Biochemist: The target is Regulation of enolase 1, with this sequence: MFDICHWINEPETWLAEPERLRVITDRHSDFWNHTHDGGERHSGHFFGARVTSGFTAQLRVAARCKNQGDHAGLMVRIDEQHWLRAGIGYFDDTPQLLSVLTLGRSDLAVGAPLGEREELWLRVTLTQGTLRVQASLDGQRWPLLRLASLPVAAEYRVGPVCGTPERGGMEVAFSDFSLQAPLQRGLADLS

The starting minibinder is: LSPAELKFQADAKIASGRLKKQYDRLKALSDSGKVTEQDKAQMARKIKLFLEHFGQPFYDDNRETIKGAYAIINQ

Co-folded model of the target and the binder:
Amino acid sequence: MFDICHWINEPETWLAEPERLRVITDRHSDFWNHTHDGGERHSGHFFGARVTSGFTAQLRVAARCKNQGDHAGLMVRIDEQHWLRAGIGYFDDTPQLLSVLTLGRSDLAVGAPLGEREELWLRVTLTQGTLRVQASLDGQRWPLLRLASLPVAAEYRVGPVCGTPERGGMEVAFSDFSLQAPLQRGLADLS
Amino acid sequence: LSPAELKFQADAKIASGRLKKQYDRLKALSDSGKVTEQDKAQMARKIKLFLEHFGQPFYDDNRETIKGAYAIINQ
Repeated sequence: MFDICHWINEPETWLAEPERLRVITDRHSDFWNHTHDGGERHSGHFFGARVTSGFTAQLRVAARCKNQGDHAGLMVRIDEQHWLRAGIGYFDDTPQLLSVLTLGRSDLAVGAPLGEREELWLRVTLTQGTLRVQASLDGQRWPLLRLASLPVAAEYRVGPVCGTPERGGMEVAFSDFSLQAPLQRGLADLS
Repeated sequence: LSPAELKFQADAKIASGRLKKQYDRLKALSDSGKVTEQDKAQMARKIKLFLEHFGQPFYDDNRETIKGAYAIINQ
């Protein structure tokens, strides 16, 4: 349910349906801090729910990323200097599963190519500053994408994220957004 | 009207205002000879999004804006 979320950088065109969020990205929308090109960009579209304790958040995302820096997925944020985003991105002329961890400066990890896949599920679990990120291609098996740390904070925001730093007008659909108590499963548990 | 029906009507009104602003920008670009194929494609996607969700009543409420936008899109 997207009704508990609020925008950082509200896009000009979006609709929230009971089970679906649809977005058309604005031009030059991005979340990036410094690494490689030296600039900070906090213009990405983030639709976050407030959380004050440990959690597991999950959503389905569909997007056709096709320009450098296009991205769509799930974000966990404290502030402009402390966040993670993960999901569909675009590098080397192909959609990629990627994540960006920012602790002052951004740390990009590029996963395996997604081929013709335009859709996947993302799950993040945060407990006592430990951030577990999983991605699923079938909604049933949840391999680990990234294990990282964020500062322990009184408040986080978690939810849909998307952006197109080199263009605008990318259509993104989010569905199956859930927010619950943190899953208590081993790191190698694929469920 | 139910709360859900009131929300739907409120959302349609917001969408109408957003559509009008987007059309005004598209028209300004067209009038100055600066409209691009990307601008046309983006406008068409926005109209399609709203019509799929809100349906014929939205078209009827925004007829002049939608017709004006398609006149530019189809150039």

Structural biologist: All structures and binding changes here are computed predictions, not measurements.

Biochemist: Do the binder mutations K46L and L49S together raise, lower or preserve predicted binding?

Structural biologist: They lower it sharply. In the starting binder, K46 on helix 2 rests against the target's T13 and I24, while L49 lies against its L15, R22 and I24. The variant cannot be placed reliably on the target. Serine probably covers that largely nonpolar patch poorly, but this design cannot separate the two mutations.

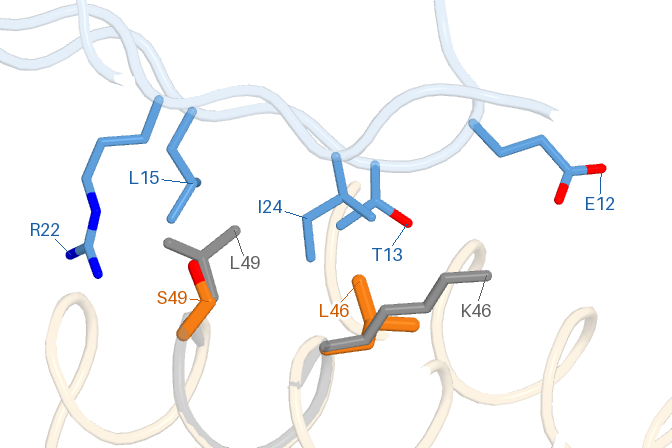
K46L and L49S are laid onto the earlier pose near target T13, L15, R22 and I24, with old side chains gray, new ones orange and target residues blue. Only one of the repeated predictions is pictured each time, with dashes for its possible hydrogen bonds; the description keeps to bonds found in a majority of the models.

Biochemist: Is the Q42E variant predicted to be a stronger binder than the parent sequence?

Structural biologist: Yes, stronger. Q42, on helix 2, hydrogen-bonds to the backbone of target G168 and touches G169. Glutamate stays against both glycines and adds a salt bridge to target R27, as does the binder's D39. Pairing that loop arginine with negative charge likely explains the gain. Q42E joins the parent sequence.

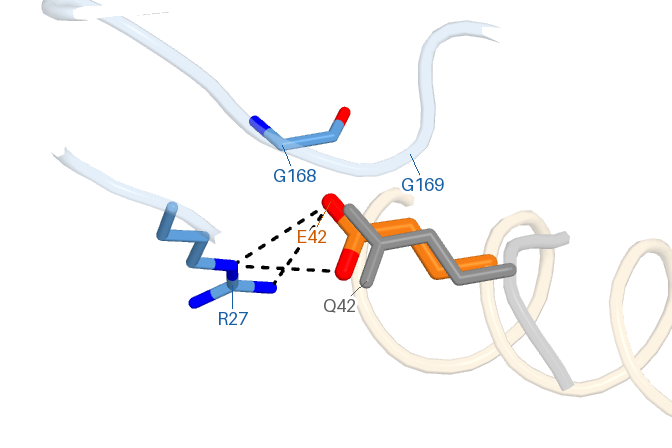
Q42E is shown with target R27, G168 and G169.

Biochemist: Is R25K expected to be worse at binding than the parent sequence?

Structural biologist: Yes, worse. Both arginine and lysine at this helix 1 position form a salt bridge with target E12, so the contacts don't explain the drop. Arginine's broader charged group may hold the carboxylate better.

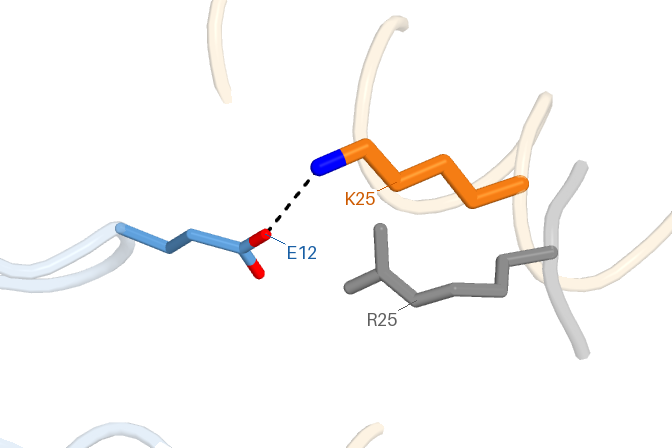
R25K is shown beside target E12.

Biochemist: Describe the change in predicted affinity from R25Y with H53I.

Structural biologist: Predicted affinity falls steeply, and no dependable pose emerges. Tyrosine cannot reproduce the salt bridge from binder R25 to target E12. On helix 2, isoleucine replaces a histidine lying against target L15 and E17, and offers the glutamate no polar partner. Either mutation could be responsible, or both.

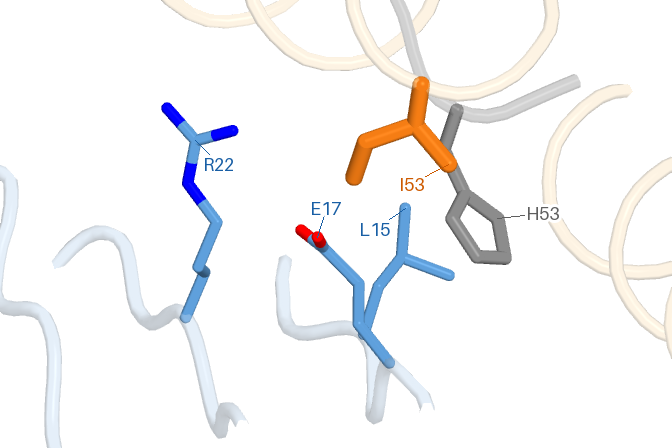
H53I is shown with target L15, E17 and R22.

Biochemist: Does R45H sacrifice predicted binding strength?

Structural biologist: No, it is roughly preserved. R45, on helix 2, hydrogen-bonds to the backbone of target G169 and leans on E171. Histidine instead touches target I24 and E171 and hydrogen-bonds to the latter, while binder E42 loses contact with target G168 and G169. The gains and losses seem to cancel, and the parent sequence keeps R45.

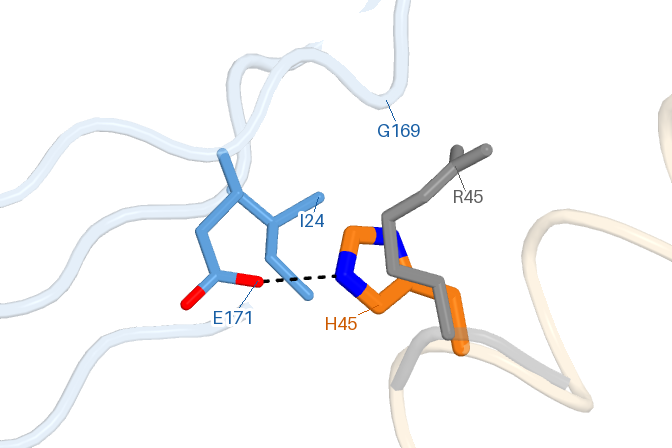
R45H appears among target I24, G169 and E171.

Biochemist: Does H53S raise, lower or preserve modelled binding?

Structural biologist: It lowers it. Serine hydrogen-bonds to target E17 but gives up histidine's packing against L15 and E17. Binder R18 picks up contacts with target W14, apparently without compensating. Position 53 seems to need a side chain large enough to cover this part of the strand.

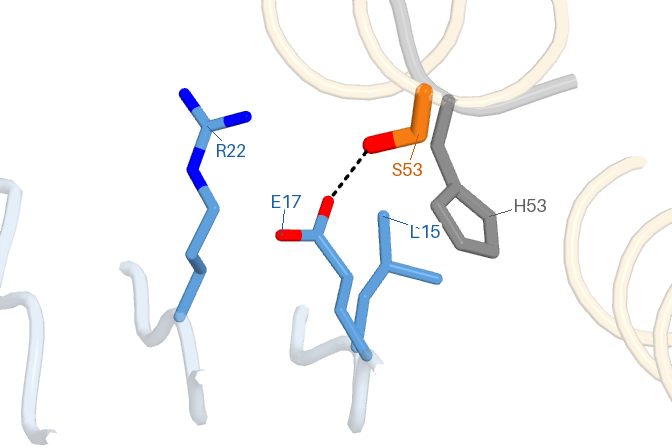
H53S is shown with target L15, E17 and R22.

Biochemist: Is the F54V variant predicted to bind more strongly than the parent sequence?

Structural biologist: No, far more weakly. F54, on helix 2, sits against target L15, and with valine the binder has no well-defined placement. Valine is also hydrophobic, but it is probably too short to replace the ring, and its branching suits a helix less well.

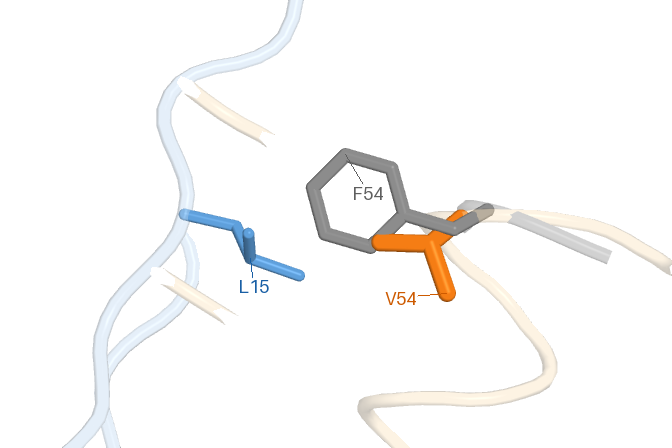
F54V is laid onto the earlier pose beside target L15.

Biochemist: Is E52L worse at binding in the predictions?

Structural biologist: Yes, much worse. E52, on helix 2, forms a salt bridge with target R22, which leucine cannot do. There is no trustworthy pose to inspect, but the missing charge pair is a plausible cause.

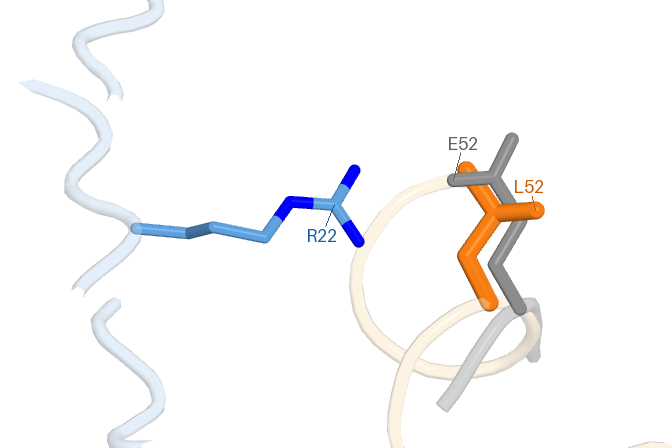
E52L is laid onto the earlier pose beside target R22.

Biochemist: How does predicted affinity change with F50Y?

Structural biologist: It rises greatly. In the parent sequence, F50 on helix 2 touches target T13 and L15, whereas tyrosine touches only T13. Those contacts don't account for the gain. The hydroxyl may suit the polar surroundings of that threonine, though no new hydrogen bond to the target appears. F50Y is carried forward alongside Q42E.

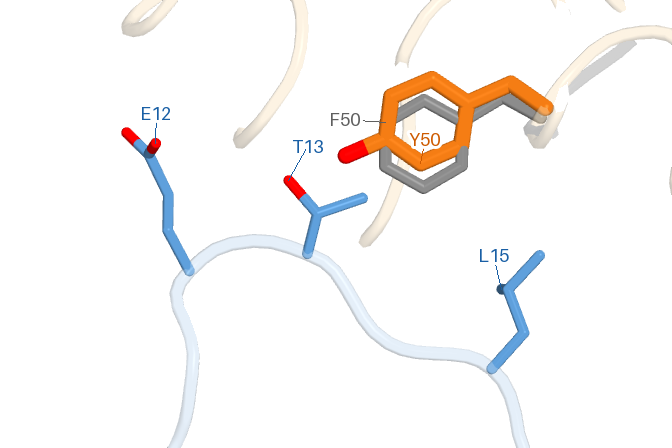
F50Y is shown with target E12, T13 and L15.

Biochemist: Do Q38Y and E52Q together sacrifice modelled binding strength?

Structural biologist: Yes, a great deal. Q38, on helix 2, rests against target R27, which the tyrosine only grazes. At binder position 52, glutamine reduces the salt bridge with target R22 to a hydrogen bond. Contacts with both arginines look poorer, so the loss cannot be assigned to just one mutation.

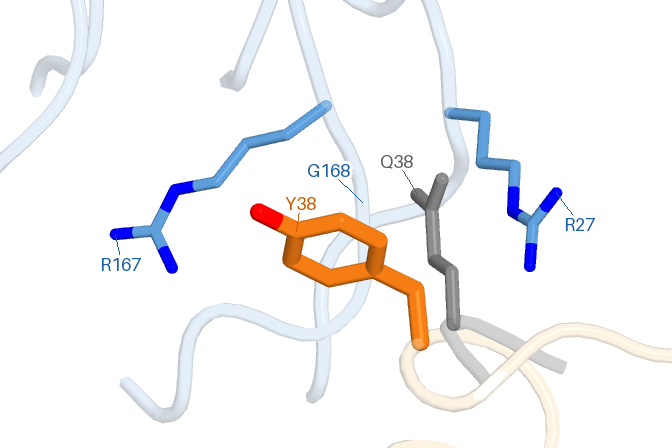
Q38Y is shown near target R27, R167 and G168.

Biochemist: Indicate whether E42F with E52R raises, lowers or preserves predicted binding.

Structural biologist: The pair lowers it substantially. Phenylalanine keeps contact with target G168 and G169 and reaches I24, but forfeits the salt bridge to R27. Binder R52 finds a salt bridge with target E171, yet puts positive charge beside target R22, the glutamate's former partner. Binder Q38 and R45 also lose their packing against target R27 and E171, respectively. Disrupted charge pairing at both sites probably outweighs the new contacts.

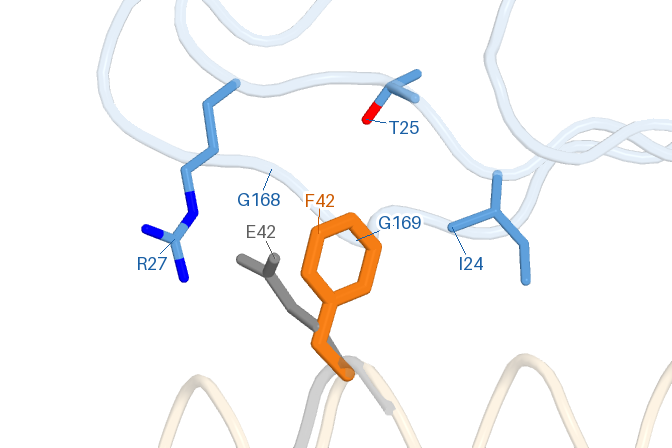
E42F appears among target I24, R27, G168 and G169.

Biochemist: Is the design with D39Y and E42D expected to be a stronger binder than the parent sequence?

Structural biologist: No, far weaker. Both of these helix 2 positions lose their salt bridges to target R27. Tyrosine makes no lasting target contact, and aspartate only brushes G168 and G169. Binder Q38 and R45 again lose their packing. Aspartate keeps the charge but may lack glutamate's reach, although its effect isn't isolated here.

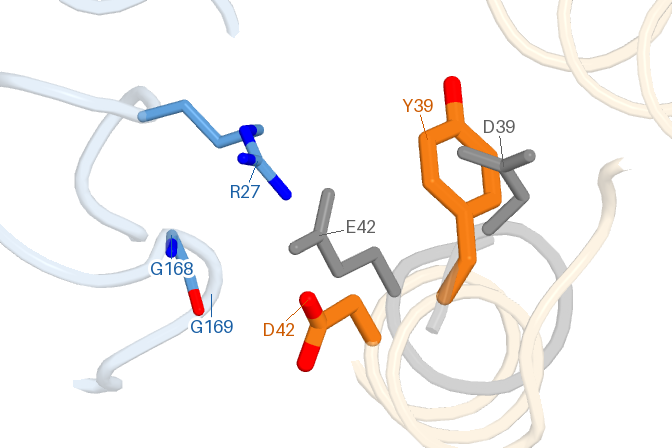
D39Y and E42D are shown with target R27, G168 and G169.

Biochemist: Is the K46T variant computed to bind worse?

Structural biologist: Yes, far worse. In the parent sequence, K46 forms a salt bridge with target E12 and lies along T13 and I24. Threonine loses the bridge and scarcely reaches the other two. Binder Y50 gains contact with target L15, while binder E42 loses target G169. Lysine appears to do two jobs, packing with its long stem and pairing with its charged tip.

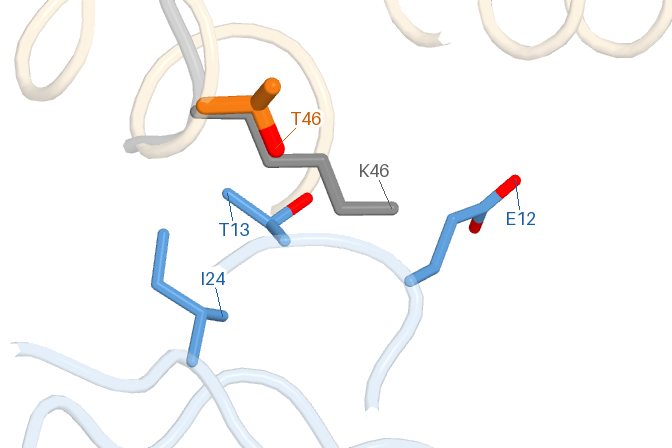
K46T is shown with target E12, T13 and I24.

Biochemist: Describe what E52H does to predicted affinity.

Structural biologist: It falls. The salt bridge to target R22 disappears, and histidine finds no persistent contact in its place. Every substitution so far at binder position 52 fits a preference for negative charge facing that arginine.

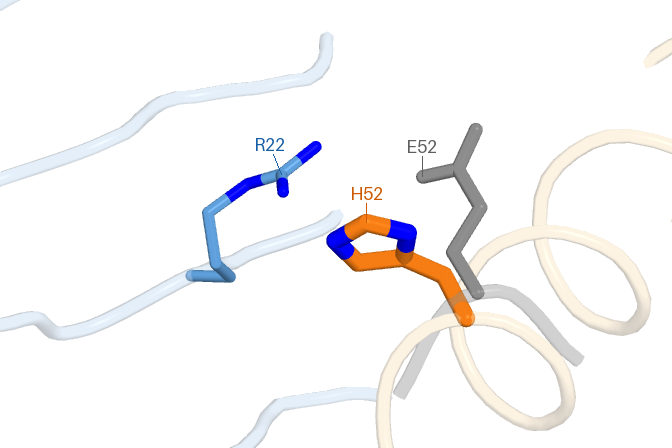
E52H is shown beside target R22.

Biochemist: Does K46L on its own sacrifice predicted binding strength?

Structural biologist: Yes, heavily, and the binder has no reliable pose. Leucine could in principle cover target T13 and I24 as lysine does, but it cannot pair with E12. Hydrophobic bulk alone seems insufficient here. The loss occurs without L49S, so the earlier double mutant says little about binder position 49.

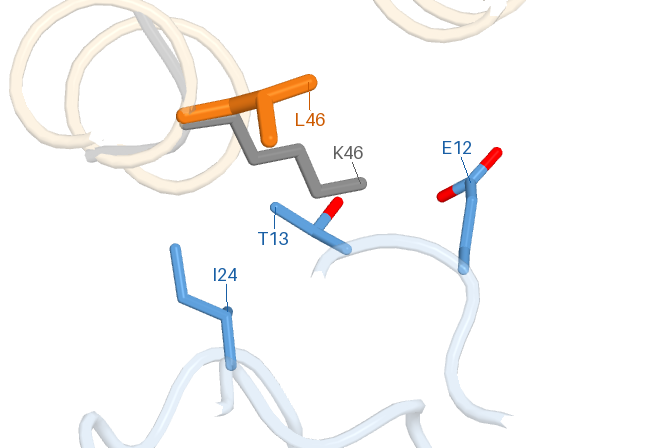
K46L is laid onto the earlier pose near target E12, T13 and I24.

Biochemist: Do R18K and H53R together raise, lower or preserve computed binding?

Structural biologist: They raise it. On helix 1, position 18 trades a salt bridge with target E10 for a hydrogen bond to the backbone of E12. Binder R53 keeps histidine's packing against target L15 and E17 but loses the hydrogen bond to E17. A long, positive side chain may suit that leucine and glutamate, but the contacts don't clearly explain the gain, and neither mutation can take sole credit. Both enter the parent sequence.

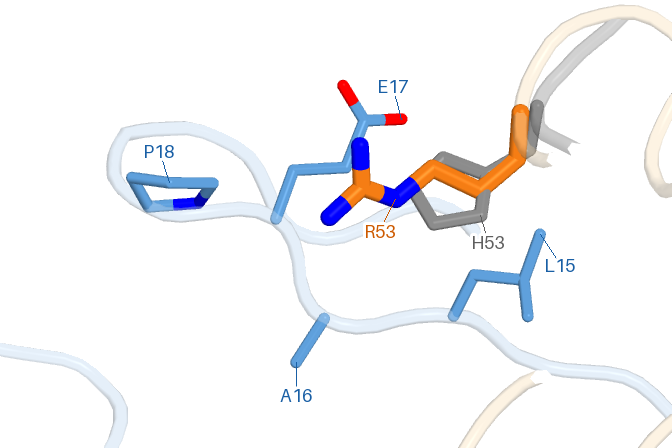
H53R is shown with target L15, A16, E17 and P18.

Biochemist: Is Q38Y alone predicted to give a stronger binder than the parent sequence?

Structural biologist: No, a weaker one. Glutamine touches only target R27, while tyrosine also meets G168 and hydrogen-bonds to its backbone. However, binder E42 loses contact with target G169, and binder R45 loses its hydrogen bond there. The larger ring may unsettle its neighbours' fit against the loop, so Q38 stays.

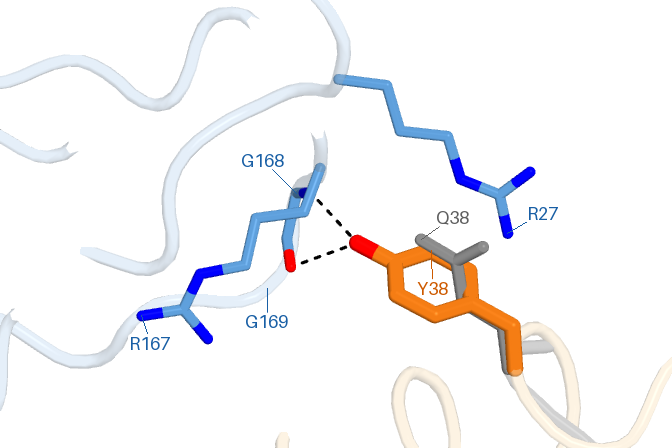
Q38Y is shown with target R27, R167, G168 and G169.

Biochemist: Which design is best overall?

Structural biologist: The one carrying R18K, Q42E, F50Y and H53R. It has a confidently modelled interface and is predicted to bind far better than the start. Its sequence is: LSPAELKFQADAKIASGKLKKQYDRLKALSDSGKVTEQDKAEMARKIKLYLERFGQPFYDDNRETIKGAYAIINQ

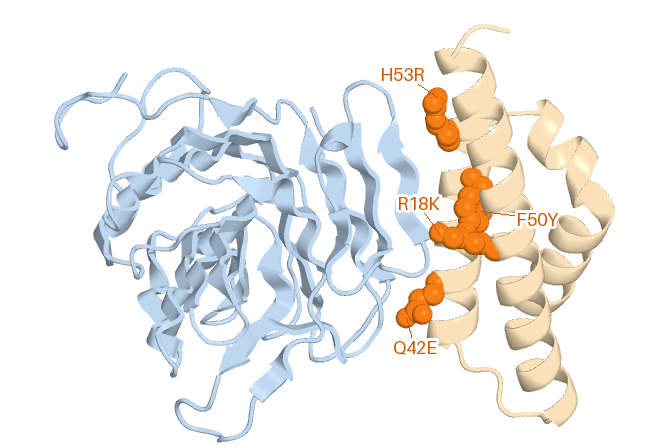
The whole final complex shows the target in pale blue and the binder in pale orange, with side chains that differ from the start as orange spheres.

Biochemist: What does this target want from a binder?

Structural biologist: The predictions favor a helix that covers the target's T13, L15 and I24, surrounded by matched charges. In the binder's centre, they favor tyrosine at 50, a large hydrophobic ring at 54, and lysine at 46, which also reaches target E12. Binder L49 shares this patch, though it is never changed alone.

Around that centre, they favor acidic binder residues facing the target's arginines, with E52 opposite R22, and D39 and E42 opposite R27. Target E12 is better served by arginine than lysine at binder position 25. Binder R53 and K18 are favored as a pair, and position 45 accepts arginine or histidine.

They disfavor short side chains at binder positions 46, 53 and 54, removing the charge at 46 or 52, and tyrosine at 38, even when it adds contacts of its own.